Researcher: The target is an Ltp family lipoprotein from Gordonia, possibly just one domain of it. The site is a mostly helical surface with adjoining loops, and the binder is a nanobody.

Target sequence: MTATGSSQVFEQSPTTGTPGAESLATWEQTSAVAKAKEYLSIMAFSRAGLIDQLEYEGFSTADATYAVTEVEAQGAVDWNEQAAQKARDYRSMTAFSRQGLSEQLEYEGITSTQATYGVDHA

Starting nanobody: EVQLVESGGGLVQPGRSLTLSCAASGFTINDAIMGWYRQAPGKQRELVAAISSLSIKYADSVKGRFTISRDNAKNSIYLQMNSLRPEDTALYYCAAQIFYPVDRLYWGQGTQVTVSS

Computed backbone of the complex, before any changes:
């Protein structure tokens, strides 16, 4: 049952035995990480919002997702504090109940835990 | 299509005034947090002033000298810059934070302000 065109050989080879994989990041991946950090210094984002912002800059979904994942791995973002600042941004636009603000944050893809934190610290 | 078109930049002497304008299209500015950011060579882009329906915020370095305003009928925001200093020299960007469906920050192309003798 050695199927012709077995693609599992394909995915096994690149992911195993590549020590220092982060040093092999493409030019686009490196640029997307730098852009993600730049945006986090400018305003608050949900995780999904930051991916969307990078796509707006012209990065592929794959490279934008890589970048946000790398920023998380580096400890360069605190999603709870991002949710708190986003809650403050929403409150600068109109009045919200606590539940209404939490629902607005969750609508954007902020987790319920992050939204609770954000509302409590807004 | 969201568009932001800045104008009003130029070369001015220290202590003088300048007014920047940003005309927005593709959305209603009252539904966004509108702002002015600036970037000097070799520096990160920084907030200068922001205006939403309920609040206005200024960077500490410009408080008392700069005033952000908006005109909903013209769908435009303005930055009145008084008592300009050489350190205010930068490329000034209009920005719009639009929340739905996912929050996104849109940029204009920028207008240069140069404060020099």

Modeller: Every structure and binding effect here is a computed estimate, not a measurement. Numbering is sequential along each chain rather than following an antibody scheme. Each variant is made from, and compared with, the baseline, meaning the best design so far.

Researcher: Would Q97A, in CDR3, hurt the binder's grip?

Modeller: Yes, predicted binding weakens greatly. The glutamine rests against target M43, and with alanine no reliable bound arrangement emerges. A methyl group may be too short to support this part of the interface.

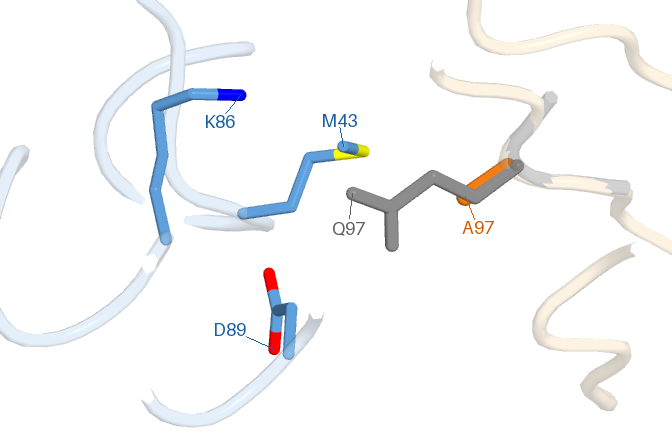
Q97A near target M43, K86 and D89, with the old side chain gray, the new one orange and target residues blue. The close-ups each come from a single predicted structure, whose polar contacts are dashed; the discussion ignores those that don't recur across predictions.

Researcher: Is the CDR1 variant A32W worse than the baseline?

Modeller: Yes, it is predicted to bind worse. Alanine and tryptophan both only graze target M93, so the contacts don't explain the loss.

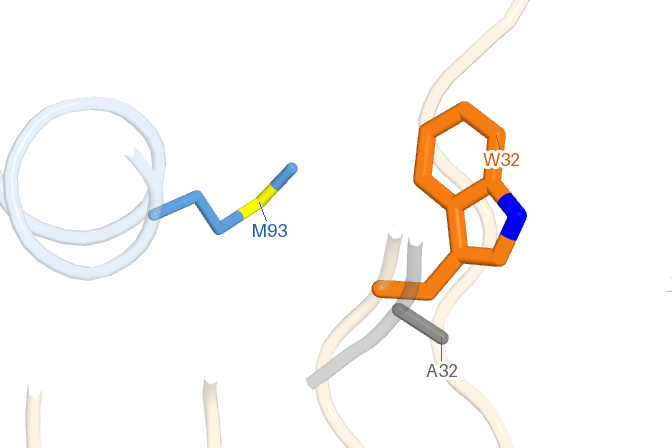
A32W beside target M93.

Researcher: Does F99G, in CDR3, help or hurt?

Modeller: It hurts predicted binding badly. The phenylalanine lies against target Y90 and M93, while the glycine variant has no dependable placement. Removing the ring probably costs hydrophobic packing and loosens the loop.

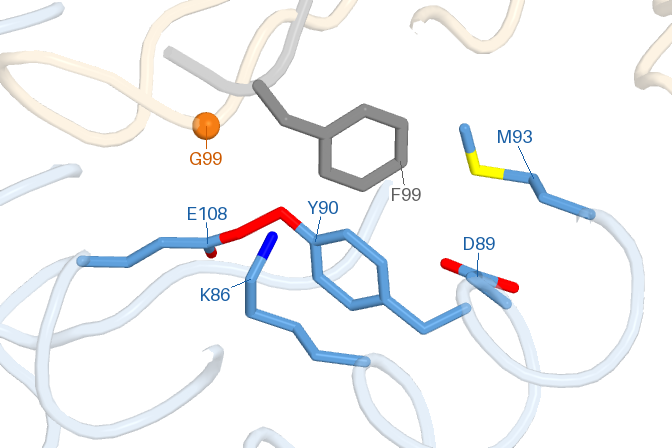
F99G with target K86, D89, Y90, M93 and E108.

Researcher: What is the expected effect of A32I?

Modeller: It is expected to diminish binding sharply. Isoleucine, like alanine, just brushes target M93, leaving the cause unclear. Alanine may suit CDR1's shape, though size alone cannot explain why isoleucine fares worse than tryptophan.

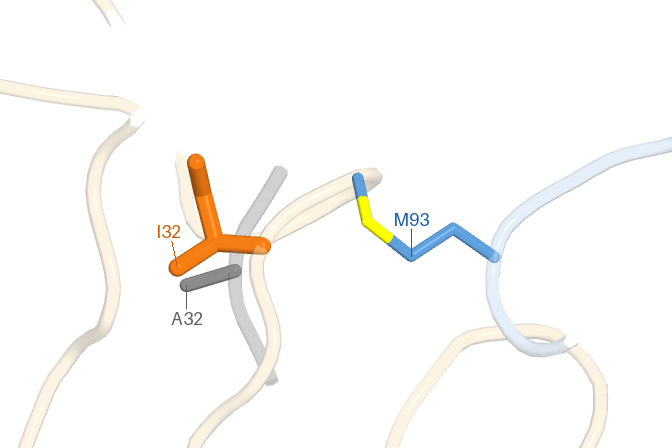
A32I beside target M93.

Researcher: Does combining L54H in CDR2 with D103K in CDR3 gain affinity?

Modeller: No, predicted affinity falls steeply, and the complex becomes uncertain. Binder L54 makes a backbone hydrogen bond with target S92 and contacts S92, M93 and T94. Binder D103 forms a salt bridge with target K86, though it also sits near target E108. Lysine could suit that glutamate but would repel K86, and histidine is more polar than leucine. Either mutation could be responsible.

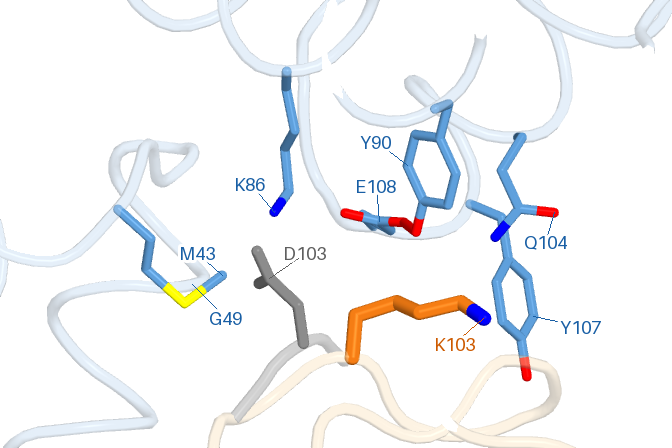
D103K with nearby target residues, including K86, Y90 and E108.

Researcher: Would V102R, in CDR3, weaken the grip?

Modeller: No, binding is expected to hold steady. Valine hardly reaches target D52, whereas arginine forms a salt bridge with it. The cost of taking both charges out of water may cancel the attraction. The baseline keeps valine.

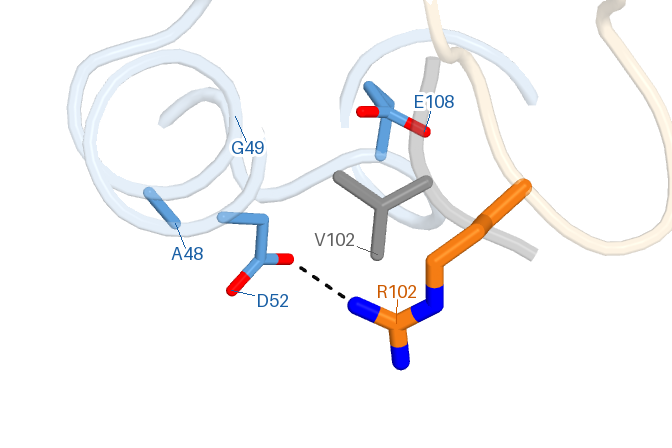
V102R with target A48, G49, D52 and E108.

Researcher: Does the CDR2 variant S52N bind worse than the baseline?

Modeller: Yes, far worse in the prediction. The serine nestles against target S92, hydrogen bonding to both its backbone and side chain. Asparagine yields no convincing complex, perhaps because its longer amide cannot reproduce that close geometry.

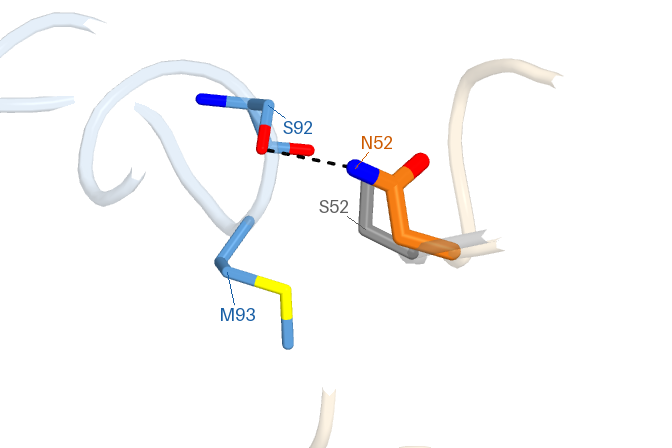
S52N with target S92 and M93.

Researcher: Does Y100F, in CDR3, help or hurt?

Modeller: Neither, as modelled. Both rings lean on target Y107, and phenylalanine also meets target Q104. The hydroxyl seems dispensable, but the baseline stays unchanged.

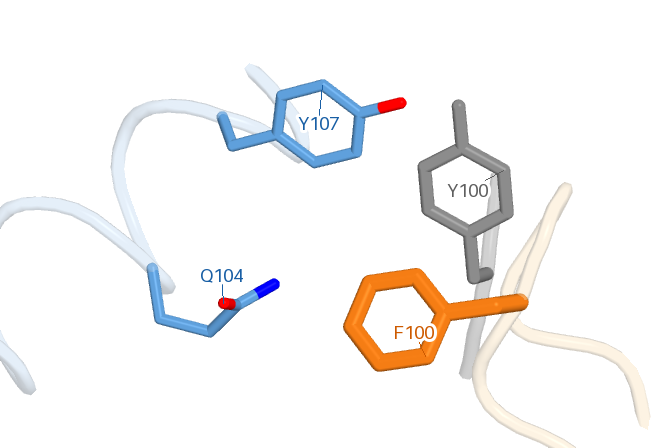
Y100F with target Q104 and Y107.

Researcher: What should I expect from S53P, in CDR2?

Modeller: It is expected to enhance binding, and it joins the baseline. Serine's hydrogen bond to the backbone of target M93 gives way to proline packing against that residue. The nonpolar contact, or a stiffer loop, may outweigh the lost bond.

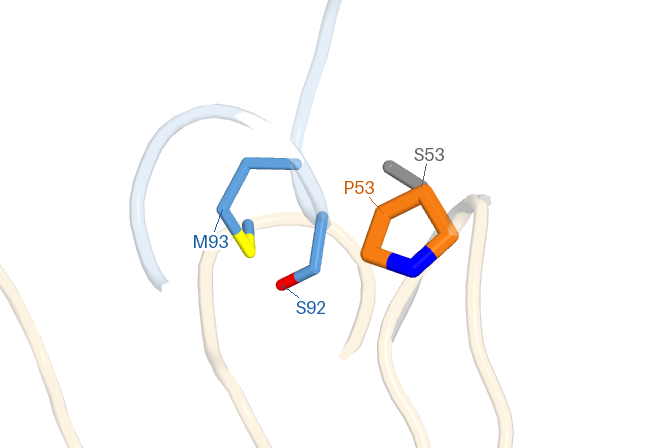
S53P with target S92 and M93.

Researcher: Is L105V, in CDR3, a gain-of-affinity mutation?

Modeller: Yes, predicted affinity improves, so it is carried forward. Valine retains leucine's contacts with target Y39 and M43 and its backbone hydrogen bond to target Q53, while adding packing against target F45 and Q53.

Elsewhere, binder Y37 reaches target M43 as binder Q97 loses it. Binder R45 gains a salt bridge with target E38, although it also approaches the positive target K35. The shorter side chain may let the framework settle closer.

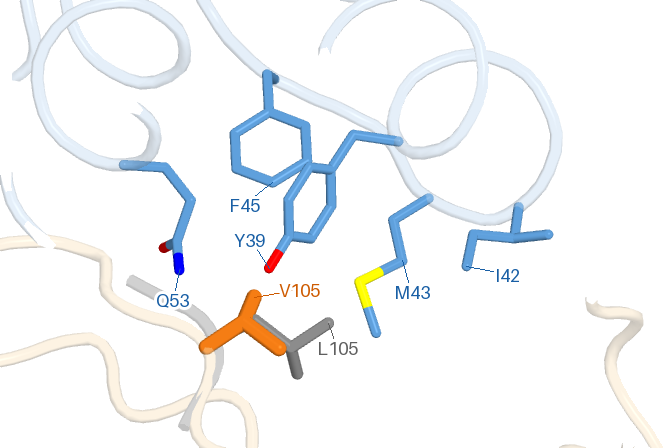
L105V with target Y39, I42, M43, F45 and Q53.

Researcher: Would P53V together with L54G hurt the grip?

Modeller: Yes, modelled binding weakens. Valine still contacts target M93, and glycine preserves the backbone bond to target S92. However, leucine's packing across target S92, M93 and T94 disappears, as does binder S55's contact with S92. That loss is a plausible cause, but giving up proline may also matter.

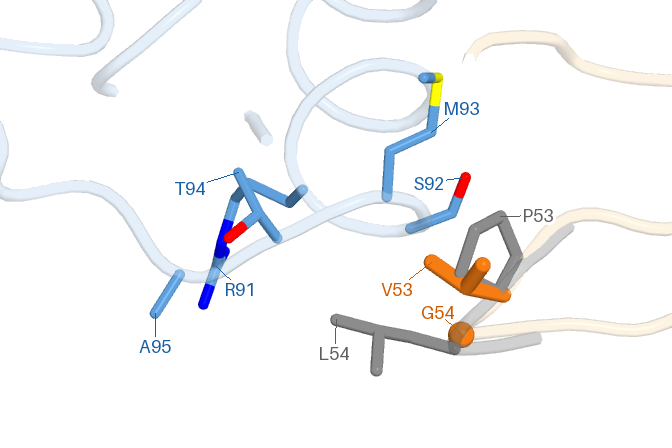
P53V and L54G with target R91, S92, M93, T94 and A95.

Researcher: Is the variant with Q97R and V102K worse than the baseline?

Modeller: No, it is predicted to bind better, and both mutations are kept. In this baseline, the glutamine only skims target A44, K86 and D89. Arginine hydrogen bonds to the A44 backbone, lies against target F45 and forms a salt bridge with D89, despite the nearby positive charge of K86. Lysine at binder position 102, like valine, scarcely meets target D52. The new contacts belong to arginine, but no variant separates the two contributions.

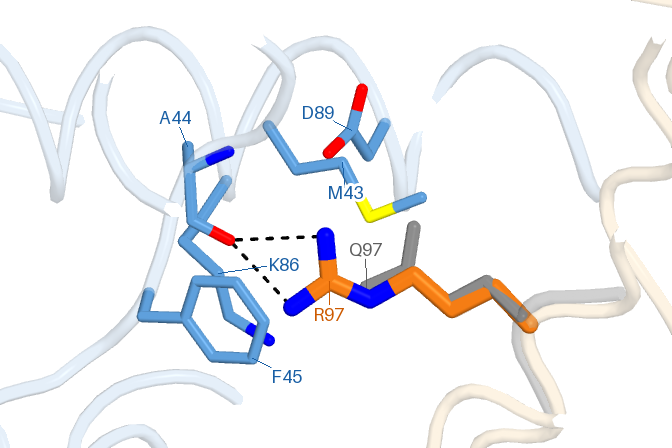
Q97R with target M43, A44, F45, K86 and D89.

Researcher: Does S52V help or hurt?

Modeller: It hurts predicted binding severely. Valine touches target S92 and M93 but loses both of serine's hydrogen bonds, and binder F99 loses its packing against M93. Taken with the asparagine result, this suggests the position needs a side chain that is both small and able to hydrogen bond.

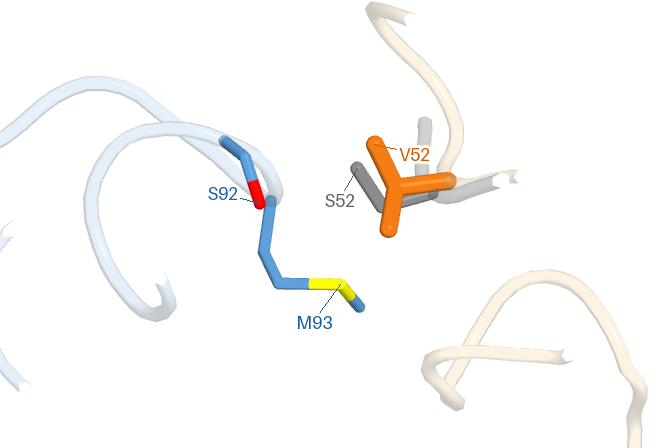
S52V with target S92 and M93.

Researcher: What is the expected effect of L54P?

Modeller: Binding is expected to diminish greatly. Leucine's backbone bond to target S92 and its packing along target S92 to T94 vanish, leaving proline without a consistent contact. Proline lacks a backbone NH and restricts loop shape, and either could disrupt this pairing.

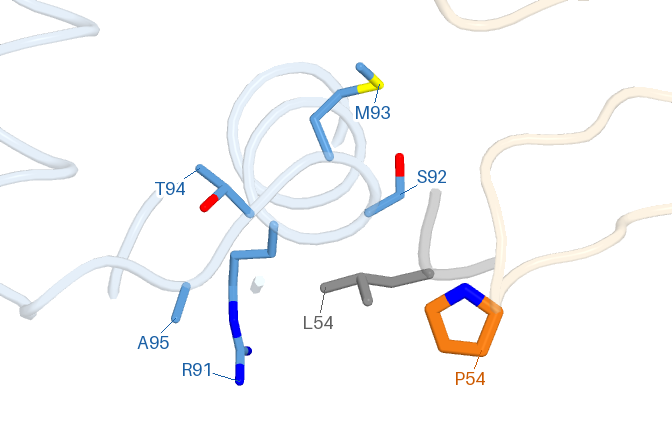
L54P with target R91, S92, M93, T94 and A95.

Researcher: Does N30I, in CDR1, raise affinity?

Modeller: No, predicted affinity is about the same, so the baseline stands. Both side chains make only glancing contact with target M93, probably too little for hydrophobicity to pay. Binder R45 is no longer close to target K35, with no evident benefit.

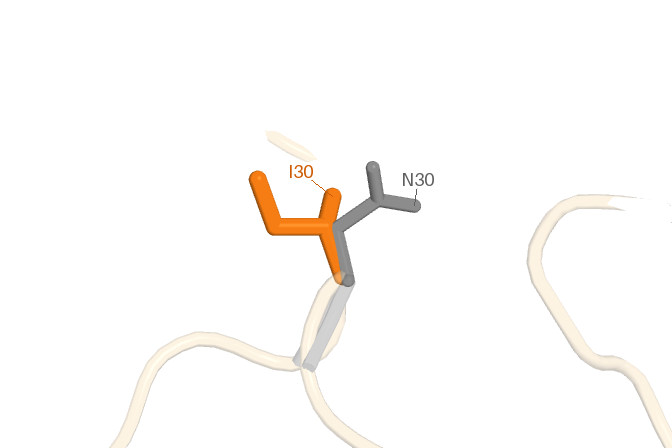
N30I, with no target residue close enough to be drawn.

Researcher: Would Y106F, in CDR3, loosen the grip?

Modeller: No, modelled binding holds steady, and the baseline keeps tyrosine. Either ring sits against target Y56, suggesting the hydroxyl adds little. Here too, binder R45 moves away from target K35.

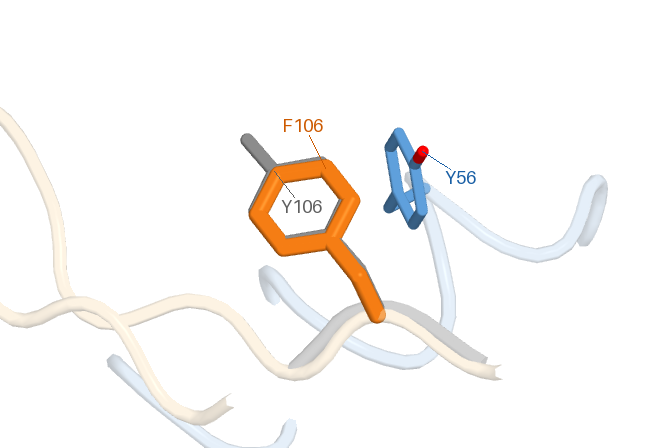
Y106F beside target Y56.

Researcher: Which design comes out best overall?

Modeller: The one carrying S53P, Q97R, V102K and L105V. It is predicted to bind far better than the starting nanobody, with a confidently modelled interface.

Final sequence: EVQLVESGGGLVQPGRSLTLSCAASGFTINDAIMGWYRQAPGKQRELVAAISPLSIKYADSVKGRFTISRDNAKNSIYLQMNSLRPEDTALYYCAARIFYPKDRVYWGQGTQVTVSS

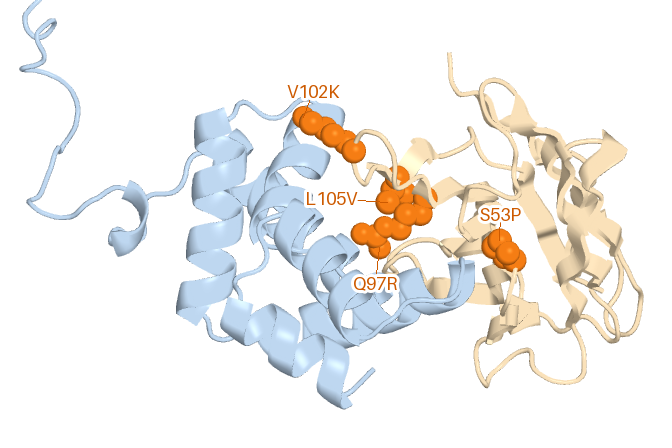
The final complex, with the target pale blue, the binder pale orange and side chains that differ from the start as orange spheres.

Researcher: What does this target want from a binder?

Modeller: Along target S92 to T94, the predictions favor a closely fitted CDR2: a small hydrogen-bonding serine at 52, proline at 53, and leucine at 54 supplying both packing and a backbone bond.

In CDR3, they favor an aromatic ring at 99 against target Y90 and M93, and a compact valine at 105 among target Y39, M43, F45 and Q53. Arginine at 97, reaching target A44 and D89, is favored in combination with lysine at 102. Binder D103 pairs with target K86, while framework Y37 and W107 cover target I42 and M43, though their individual contributions are untested.

The predictions argue against removing the ring at binder position 99, trimming 97 to alanine, placing proline at 54, replacing serine 52 with asparagine or valine, or enlarging alanine 32 to isoleucine or tryptophan. Binder positions 30, 100, 102 and 106 tolerate the single mutations tried without gaining from them, even when a new salt bridge forms.